# Nanobody mutations against a Hyphomicrobiales proteasome-type protease

The starting design is a nanobody of 114 residues, modelled against a proteasome-type protease from Hyphomicrobiales, or possibly one domain of it. All structures and binding effects described here are computed, and none has been measured.

Target sequence: MVFIQVRLDDTAPHIFERFSQAISQAPEVLECHMVIGGFDYLVKARIADMSLFQDFLERVILPLPGVGETHTYASVADVKPDALLPI

Starting nanobody: QVQLQESGGGLVQAGGSLRLSCAASGSDYPISKMGWYRQAPGKQREFVAISRKTSDYVAGSVKGRFTISRDNAKNTVYLQMNSLEPEDTAVYYCNVDNGYAEYWGQGTQVTVSA

Co-folded model of the target and the binder:
Amino acid sequence: MVFIQVRLDDTAPHIFERFSQAISQAPEVLECHMVIGGFDYLVKARIADMSLFQDFLERVILPLPGVGETHTYASVADVKPDALLPI
Amino acid sequence: QVQLQESGGGLVQAGGSLRLSCAASGSDYPISKMGWYRQAPGKQREFVAISRKTSDYVAGSVKGRFTISRDNAKNTVYLQMNSLEPEDTAVYYCNVDNGYAEYWGQGTQVTVSA
């Protein structure tokens, strides 16, 4: 399980709609939340093996409309199941 | 309508270098993203490199050998390909996004002989 902070670097009208439509088509993506803070989206994705993460990033996340910076966090434990966005 | 002109492909021996160019014209809006994908025969199209407003990214499989650069005055992106290997043989596609839509080039063939 991985969590990806995404910041967009494109200010075009409708960029958020385009991003949302595109990411909704990705089967590896389990959740995507637009957030308030230092980045724009928090993405929760299932990756079969961390050795496949770079392929997933390059194939699924980086092509998304407006994507600029990304920061990835690998979940090592689910401390409270069915509850919280990880940090 | 955005039009893409790709150039710089061809045949090269292993260990050689090529530089691809893609010039974008006809965009009513500033181009925010320019990049490269490639597709080898019988394989899926794969990401190679992207130039964005905040940063560039080169795929892990070619990092250290390929470099992306951009001339904003000409709306042109370049892919410098060094230390080419036979597995780099593919059709290379230019990809651009102007914030409103995504556009693809016709592709340019790169062939690396052993």

Residues are numbered sequentially along each chain, without an antibody numbering scheme.

In the nanobody's CDR1, Ser32 hydrogen-bonds to target Asp10 and Lys33 to the backbone of target Pro63. In CDR2, Arg52 holds target Gly68, while Lys53 and Thr54 engage target Asp9. Binder Phe47, Tyr57 and Gly60 meet the target helix around Glu58. In CDR3, Asp97 and Gly99 bind target Arg18, and Tyr100 lies against target Ala12 and Pro13.

## Step 1: R52T, Y57I, A101Y

Binder Arg52 bonds to the backbone of target Gly68. Binder Tyr57 hydrogen-bonds to target Gln54 and Glu58 and rests against Glu58 and Leu62, while binder Ala101 only grazes target Arg18.

Together the mutations are predicted to be neutral, and the starting design stays. Thr52 keeps the Gly68 bond and adds one to target Asp9, Ile57 retains only the Leu62 contact, and Tyr101 remains peripheral. New bonds, including those from binder Lys33 and Thr54 to the target backbone, may offset the tyrosine's loss.

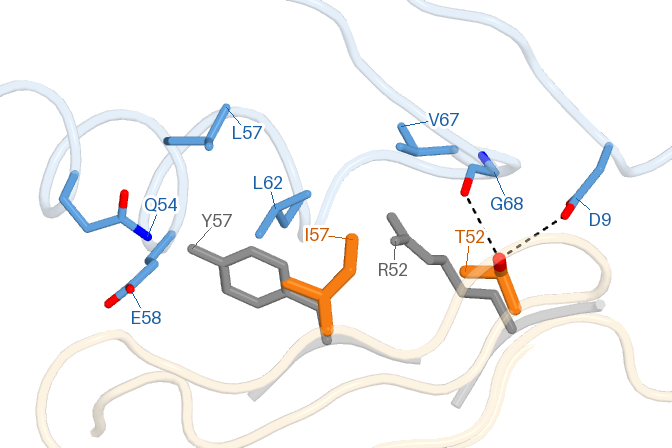
R52T and Y57I near target Asp9, Glu58, Leu62 and Gly68, with old side chains gray, new ones orange and target residues blue. Only one of the repeated predictions is pictured each time, with dashes for its possible hydrogen bonds; the text follows the consensus of the predictions, so the two can differ.

## Step 2: G99D

Binder Gly99 hydrogen-bonds to target Arg18 through its backbone.

Predicted affinity is lower with aspartate, so glycine stays. The backbone bond survives, but the new carboxylate sits against target Asp10 and Ala12, and binder Ser32 loses its bond to Asp10. Charge repulsion probably outweighs a new salt bridge between binder Lys53 and Asp10.

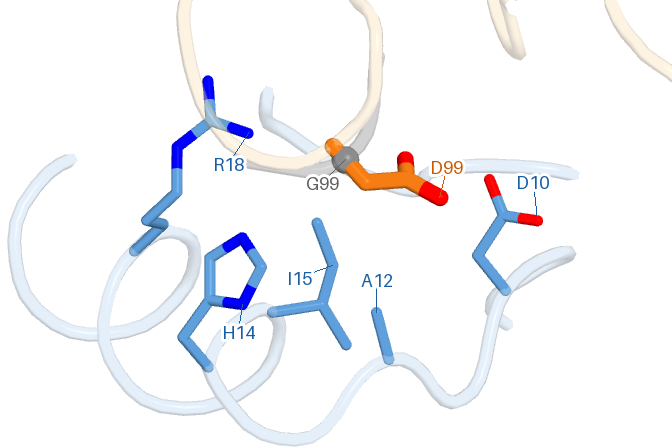
G99D with target Asp10, Ala12 and Arg18.

## Step 3: S32H, Y100F

Binder Ser32 hydrogen-bonds to target Asp10, and binder Tyr100 covers target Ala12 and Pro13.

The pair is predicted to be deleterious and is dropped. His32 touches Asp10 without bonding to it, and Phe100 leaves its patch, just brushing target Arg18. Either loss could be responsible.

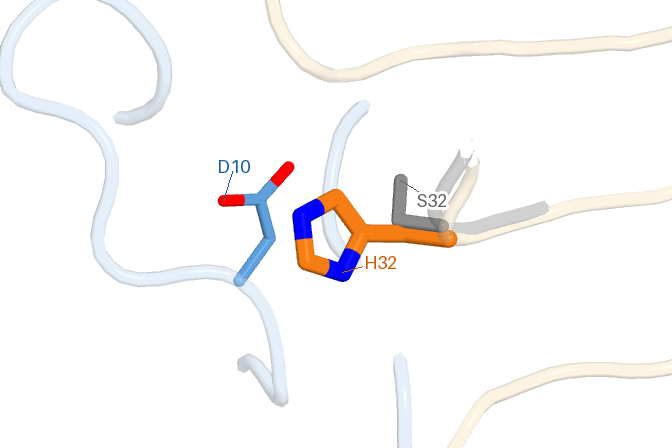
S32H beside target Asp10.

## Step 4: Y57F

Binder Tyr57 offers its hydroxyl to target Gln54 and Glu58, and its ring to Glu58 and Leu62.

The phenylalanine variant is expected to be a weaker binder and is set aside. Phe57 contacts only Leu62, and binder Lys33 lets go of target Pro63. The hydroxyl appears useful, although step 1 suggests that other changes can compensate for its absence.

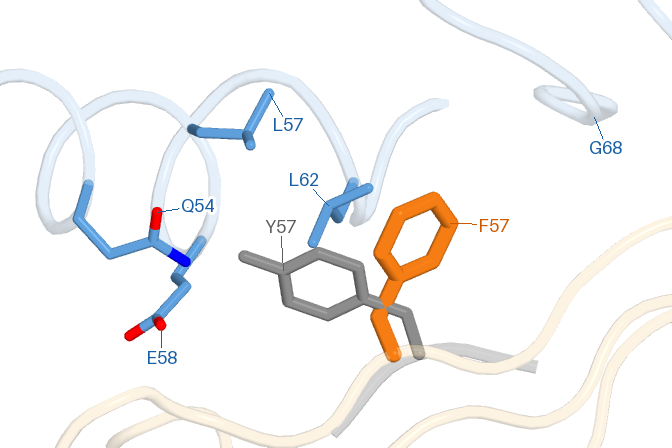
Y57F with target Gln54, Glu58 and Leu62.

## Step 5: K33N, R52Y, T54P

Binder Lys33 and Arg52 bond to the target backbone at Pro63 and Gly68, respectively. Binder Thr54 bonds to target Asp9 through both backbone and side chain.

Predicted affinity is far lower, no reliable pose emerges, and the mutations are discarded. Proline lacks both threonine's hydroxyl and its backbone NH, and asparagine has less reach than lysine, but the effects cannot be separated.

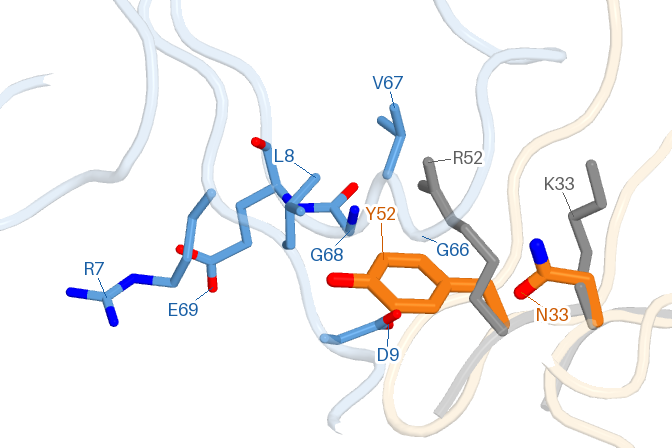
R52Y and K33N overlaid on the earlier pose, near target Asp9, Gly66 and Gly68.

## Step 6: R52H, S55T, G99F

Binder Arg52 lies against target Gly68, which binder Ser55 scarcely reaches. Binder Gly99 makes its backbone bond to target Arg18.

This set is predicted to be strongly deleterious and is not kept. The complex cannot be placed with confidence. A ring at 52 or 99 may be hard to accommodate, though neither is tested alone.

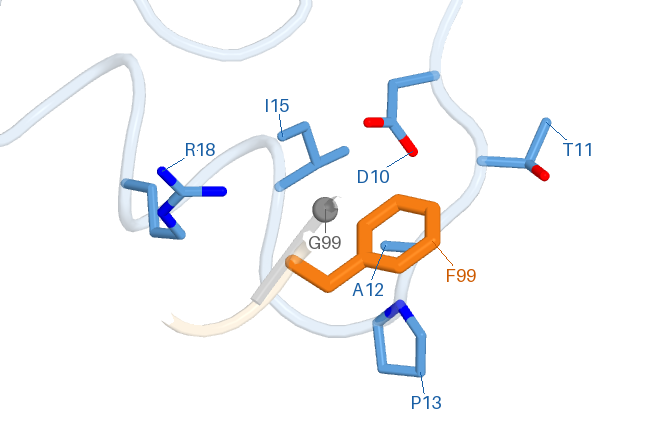
G99F overlaid on the earlier pose, near target Asp10, Ala12 and Arg18.

## Step 7: T54R, A59Y, E102V

Binder Thr54 grips target Asp9. Binder Ala59 lightly touches target Glu58, and binder Glu102 skims target Arg18 and Pro63.

A much weaker binder is expected, with no dependable pose, so the starting design remains. Arginine complements Asp9 in charge but may be too long to replace a close hydroxyl bond. The other mutations could also contribute.

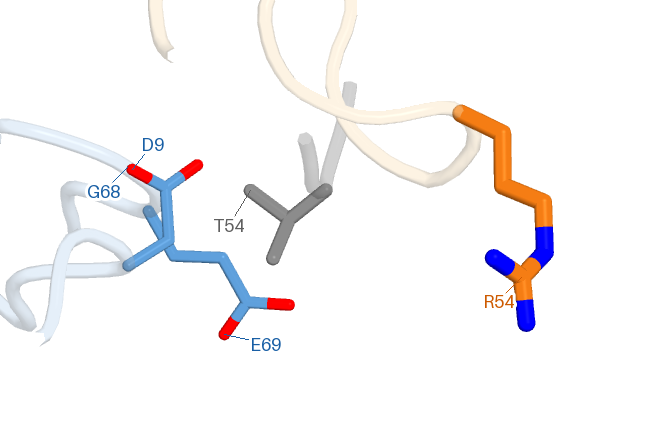
T54R overlaid on the earlier pose, beside target Asp9, Gly68 and Glu69.

## Step 8: D28P, K33R

Binder Asp28 has no lasting target contact, while binder Lys33 bonds to the backbone of target Pro63.

Predicted affinity is higher, and this becomes the best design so far. Arg33 bonds to the backbone of target Leu62, Pro63 and Leu64, plausibly because its broad guanidinium group can serve several carbonyls at once. Pro28 stays off the target but might stiffen CDR1, so the credit cannot be assigned to arginine alone.

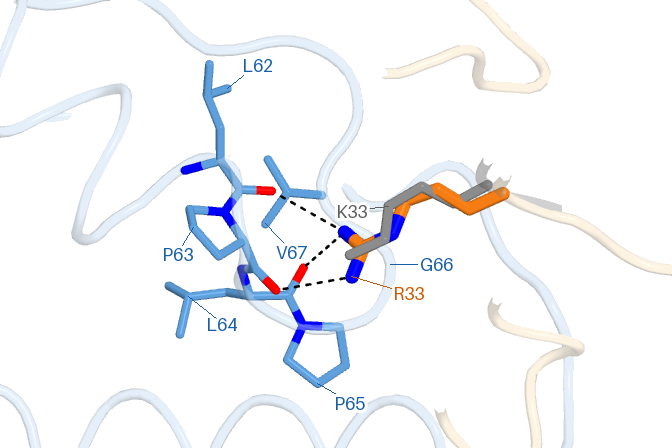
K33R along the target segment from Leu62 to Val67.

## Step 9: S32N, R52S, T54S

Binder Ser32, Arg52 and Thr54 hydrogen-bond to target Asp10, Gly68 and Asp9, respectively.

The combination is predicted to be neutral and is not carried forward. Asn32 makes only faint contact with Asp10, Ser52 trades Gly68 for a bond to Asp9, and Ser54 preserves threonine's contacts. Binder Arg33 shifts toward target Val67, and binder Ser55 picks up Gly68. Gains and losses seem to balance.

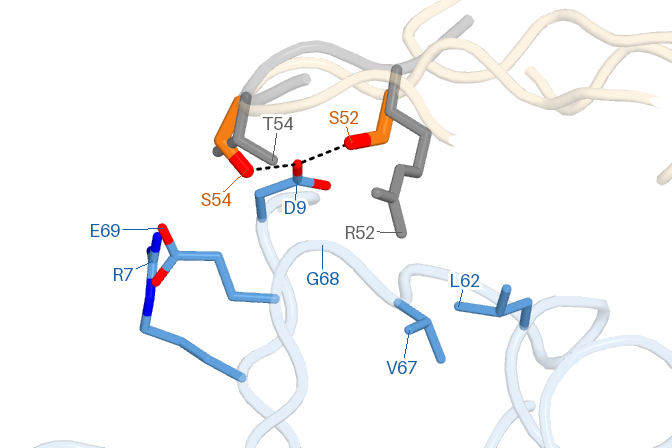
T54S and R52S near target Asp9, Val67 and Gly68.

## Step 10: S32D

Binder Ser32 again starts with its hydrogen bond to target Asp10.

Aspartate is predicted to be deleterious, and serine is retained. Asp32 lies close to both target Asp9 and Asp10, and binder Arg52 loses hold of target Gly68. As in step 2, adding negative charge beside this acidic loop probably causes repulsion.

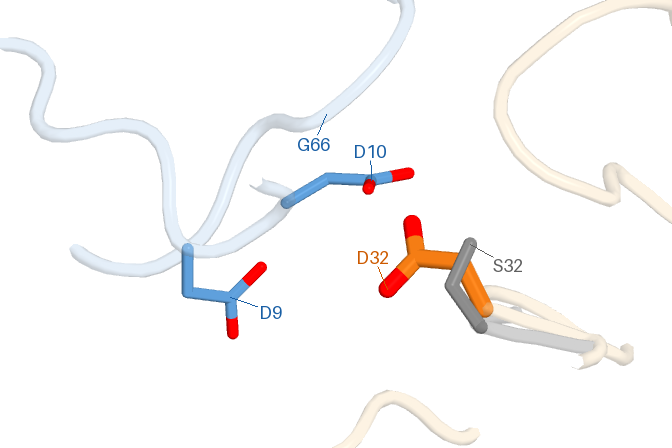
S32D with target Asp9, Asp10 and Gly66.

## Step 11: K53E, D97Q

Binder Lys53 rests against target Asp9. Binder Asp97 forms a salt bridge with target Arg18, despite lying near target Asp10.

Predicted affinity is much lower, the pose becomes uncertain, and the pair is rejected. Glutamate would bring like charge toward Asp9, while glutamine cannot form the salt bridge. Either or both may matter.

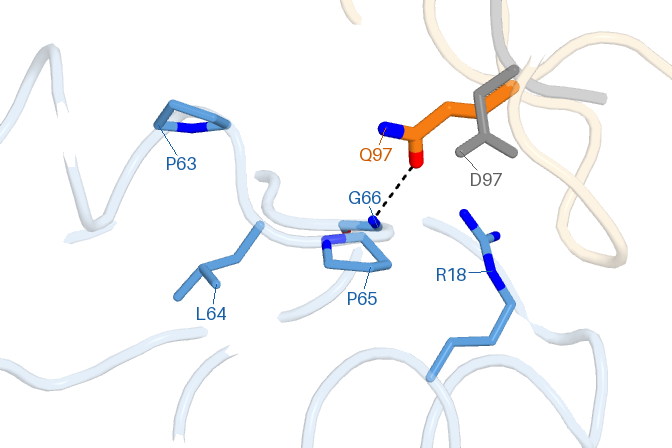
D97Q overlaid on the earlier pose, near target Arg18, Pro63 and Leu64.

## Step 12: S32N, T54S, S55G

Binder Ser32 bonds to target Asp10 and binder Thr54 to target Asp9. Binder Ser55 makes no persistent contact.

The variant is expected to be a stronger binder and replaces the best design so far. Asn32 now bonds to the backbone and side chain of Asp9. Ser54 keeps its Asp9 bonds and also nestles against target Gly68, while Gly55 stays clear. S32N and T54S also appear in the neutral step 9, so context seems important: retaining Arg52 or giving the turn a flexible glycine may let them settle differently.

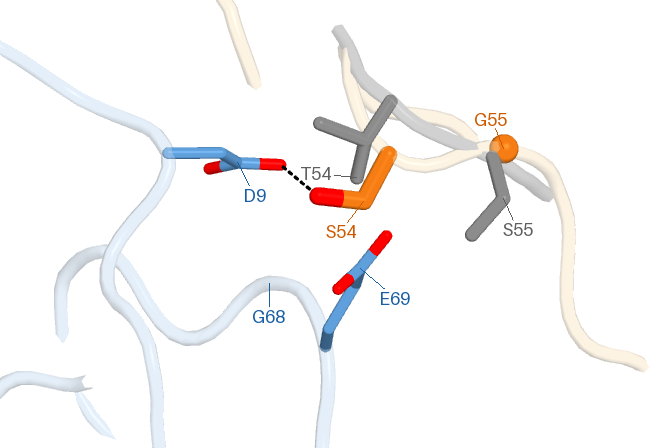
T54S and S55G beside target Asp9, Gly68 and Glu69.

## Step 13: Y29H, I50K

Binder Tyr29 has no consistent target contact, and binder Ile50 only brushes target Leu62.

These mutations are predicted to be deleterious and are left behind. His29 remains off the interface, and Lys50 bonds to the Leu62 backbone. Binder Arg33 gains a salt bridge with target Asp9, but binder Asn32 loses its bonds there. The added positive charge may displace Arg33, though an effect of His29 cannot be excluded.

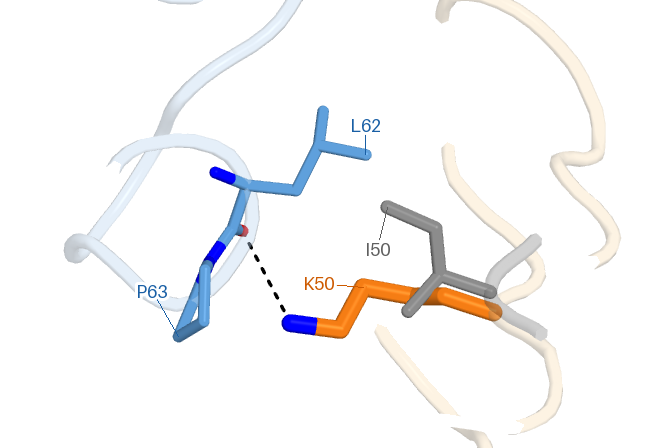
I50K with target Leu62 and Pro63.

## Step 14: I50L

Binder Ile50 sits at the margin of target Leu62.

Leucine is predicted to be beneficial, giving a new best design so far. Its own contact is just as faint, but binder Arg33 exchanges its backbone bond to target Pro63 for one to Val67. The contacts do not clearly explain the gain, which may come from better positioning of neighboring side chains.

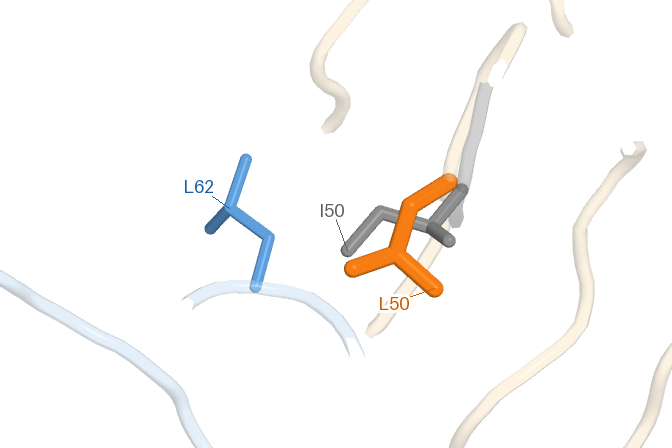
I50L beside target Leu62.

## Step 15: R33I, Y57K, D97S

Binder Arg33 bonds to the backbone of target Leu62, Leu64 and Val67. Binder Tyr57 holds target Gln54, Leu57, Glu58 and Leu62, and binder Asp97 pairs with target Arg18.

Predicted affinity is far lower, with no trustworthy pose, and none of the mutations is kept. Removing the guanidinium, the aromatic ring and the salt bridge together probably disrupts too much of the interface.

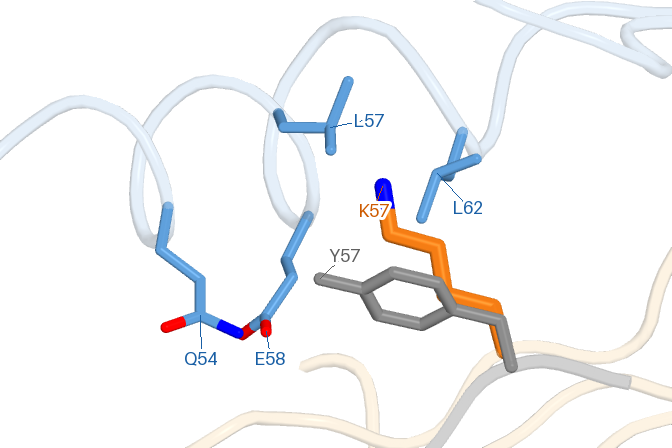
Y57K overlaid on the earlier pose, with target Gln54, Leu57, Glu58 and Leu62.

## Step 16: L50G, Y57I, D97T

Binder Leu50 borders target Leu62, binder Tyr57 lies along the target helix, and binder Asp97 bridges to target Arg18.

The variant is expected to be a much weaker binder and is discarded, its pose unresolved. Y57I is tolerated in step 1, which points toward the lost salt bridge, a cavity at 50, or their combination with the smaller Ile57.

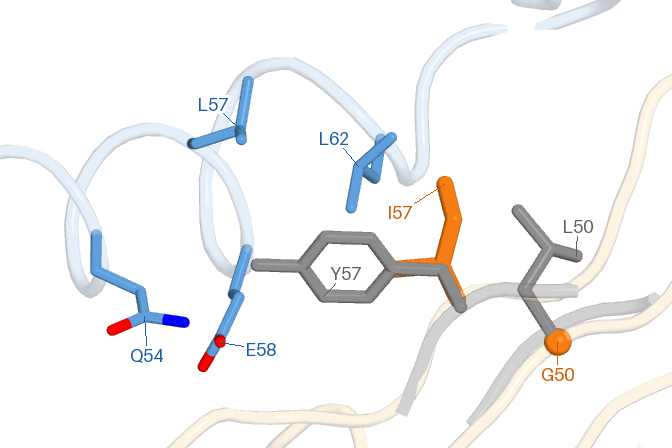
Y57I and L50G overlaid on the earlier pose, near target Gln54, Glu58 and Leu62.

## Step 17: Y57R

Binder Tyr57 bonds to target Gln54 and Glu58 while covering target Leu57, Glu58 and Leu62.

Arginine is predicted to be strongly deleterious, so tyrosine stays. Arg57 contacts only Leu62 and forms no salt bridge with Glu58, and binder Arg33 loses its bond to target Leu64. A flexible, charged chain seems a poor match for this partly hydrophobic patch.

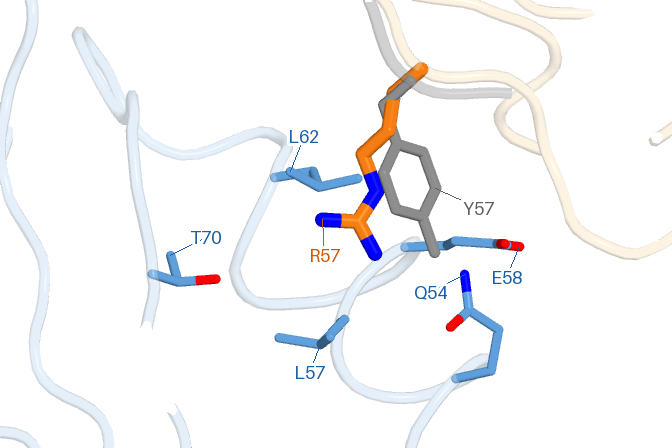
Y57R with target Gln54, Leu57, Glu58 and Leu62.

## Step 18: E102D

Binder Glu102 makes only glancing contact with target Arg18.

Predicted affinity is essentially unchanged, and glutamate remains. Asp102 is equally peripheral and carries the same charge, which likely explains the indifference.

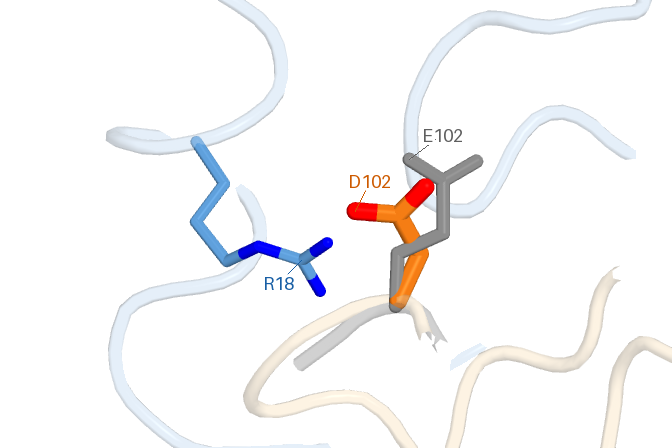
E102D beside target Arg18.

## The final design

The best design overall comes from step 14 and carries D28P, S32N, K33R, I50L, T54S and S55G. Its interface is modelled with confidence, and its predicted affinity is far higher than that of the starting design.

Final nanobody: QVQLQESGGGLVQAGGSLRLSCAASGSPYPINRMGWYRQAPGKQREFVALSRKSGDYVAGSVKGRFTISRDNAKNTVYLQMNSLEPEDTAVYYCNVDNGYAEYWGQGTQVTVSA

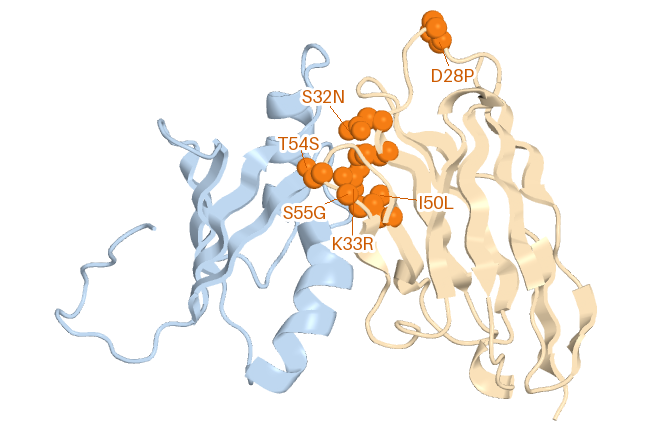
The final complex, with the target pale blue, the binder pale orange and side chains that differ from the start shown as orange spheres.

## What this target wants from a binder

At the target's acidic Asp9 and Asp10 loop, the predictions favor compact, neutral hydrogen-bond donors: binder Asn32 and Ser54, alongside Lys53 and Gly55. Along the exposed target backbone from Leu62 to Gly68, they favor arginine at binder position 33, with leucine at 50. Binder Arg52 also bonds to this stretch, although serine and threonine are tolerated there in combinations.

On the target helix, the predictions favor binder Tyr57, whose ring and hydroxyl suit a mixed hydrophobic and polar surface, supported by binder Phe47 and Gly60. In CDR3 they favor keeping Asp97 and Gly99 against target Arg18, and Tyr100 over target Ala12 and Pro13. Every variant lacking Asp97 is predicted to bind far more weakly, though each carries other mutations too.

The clearest things to avoid, on these predictions, are aspartate at binder positions 32 and 99 and phenylalanine or arginine at 57. Rings at 52, proline or arginine at 54, and shorter side chains at 33 are also suspect, but that evidence comes only from combined mutations.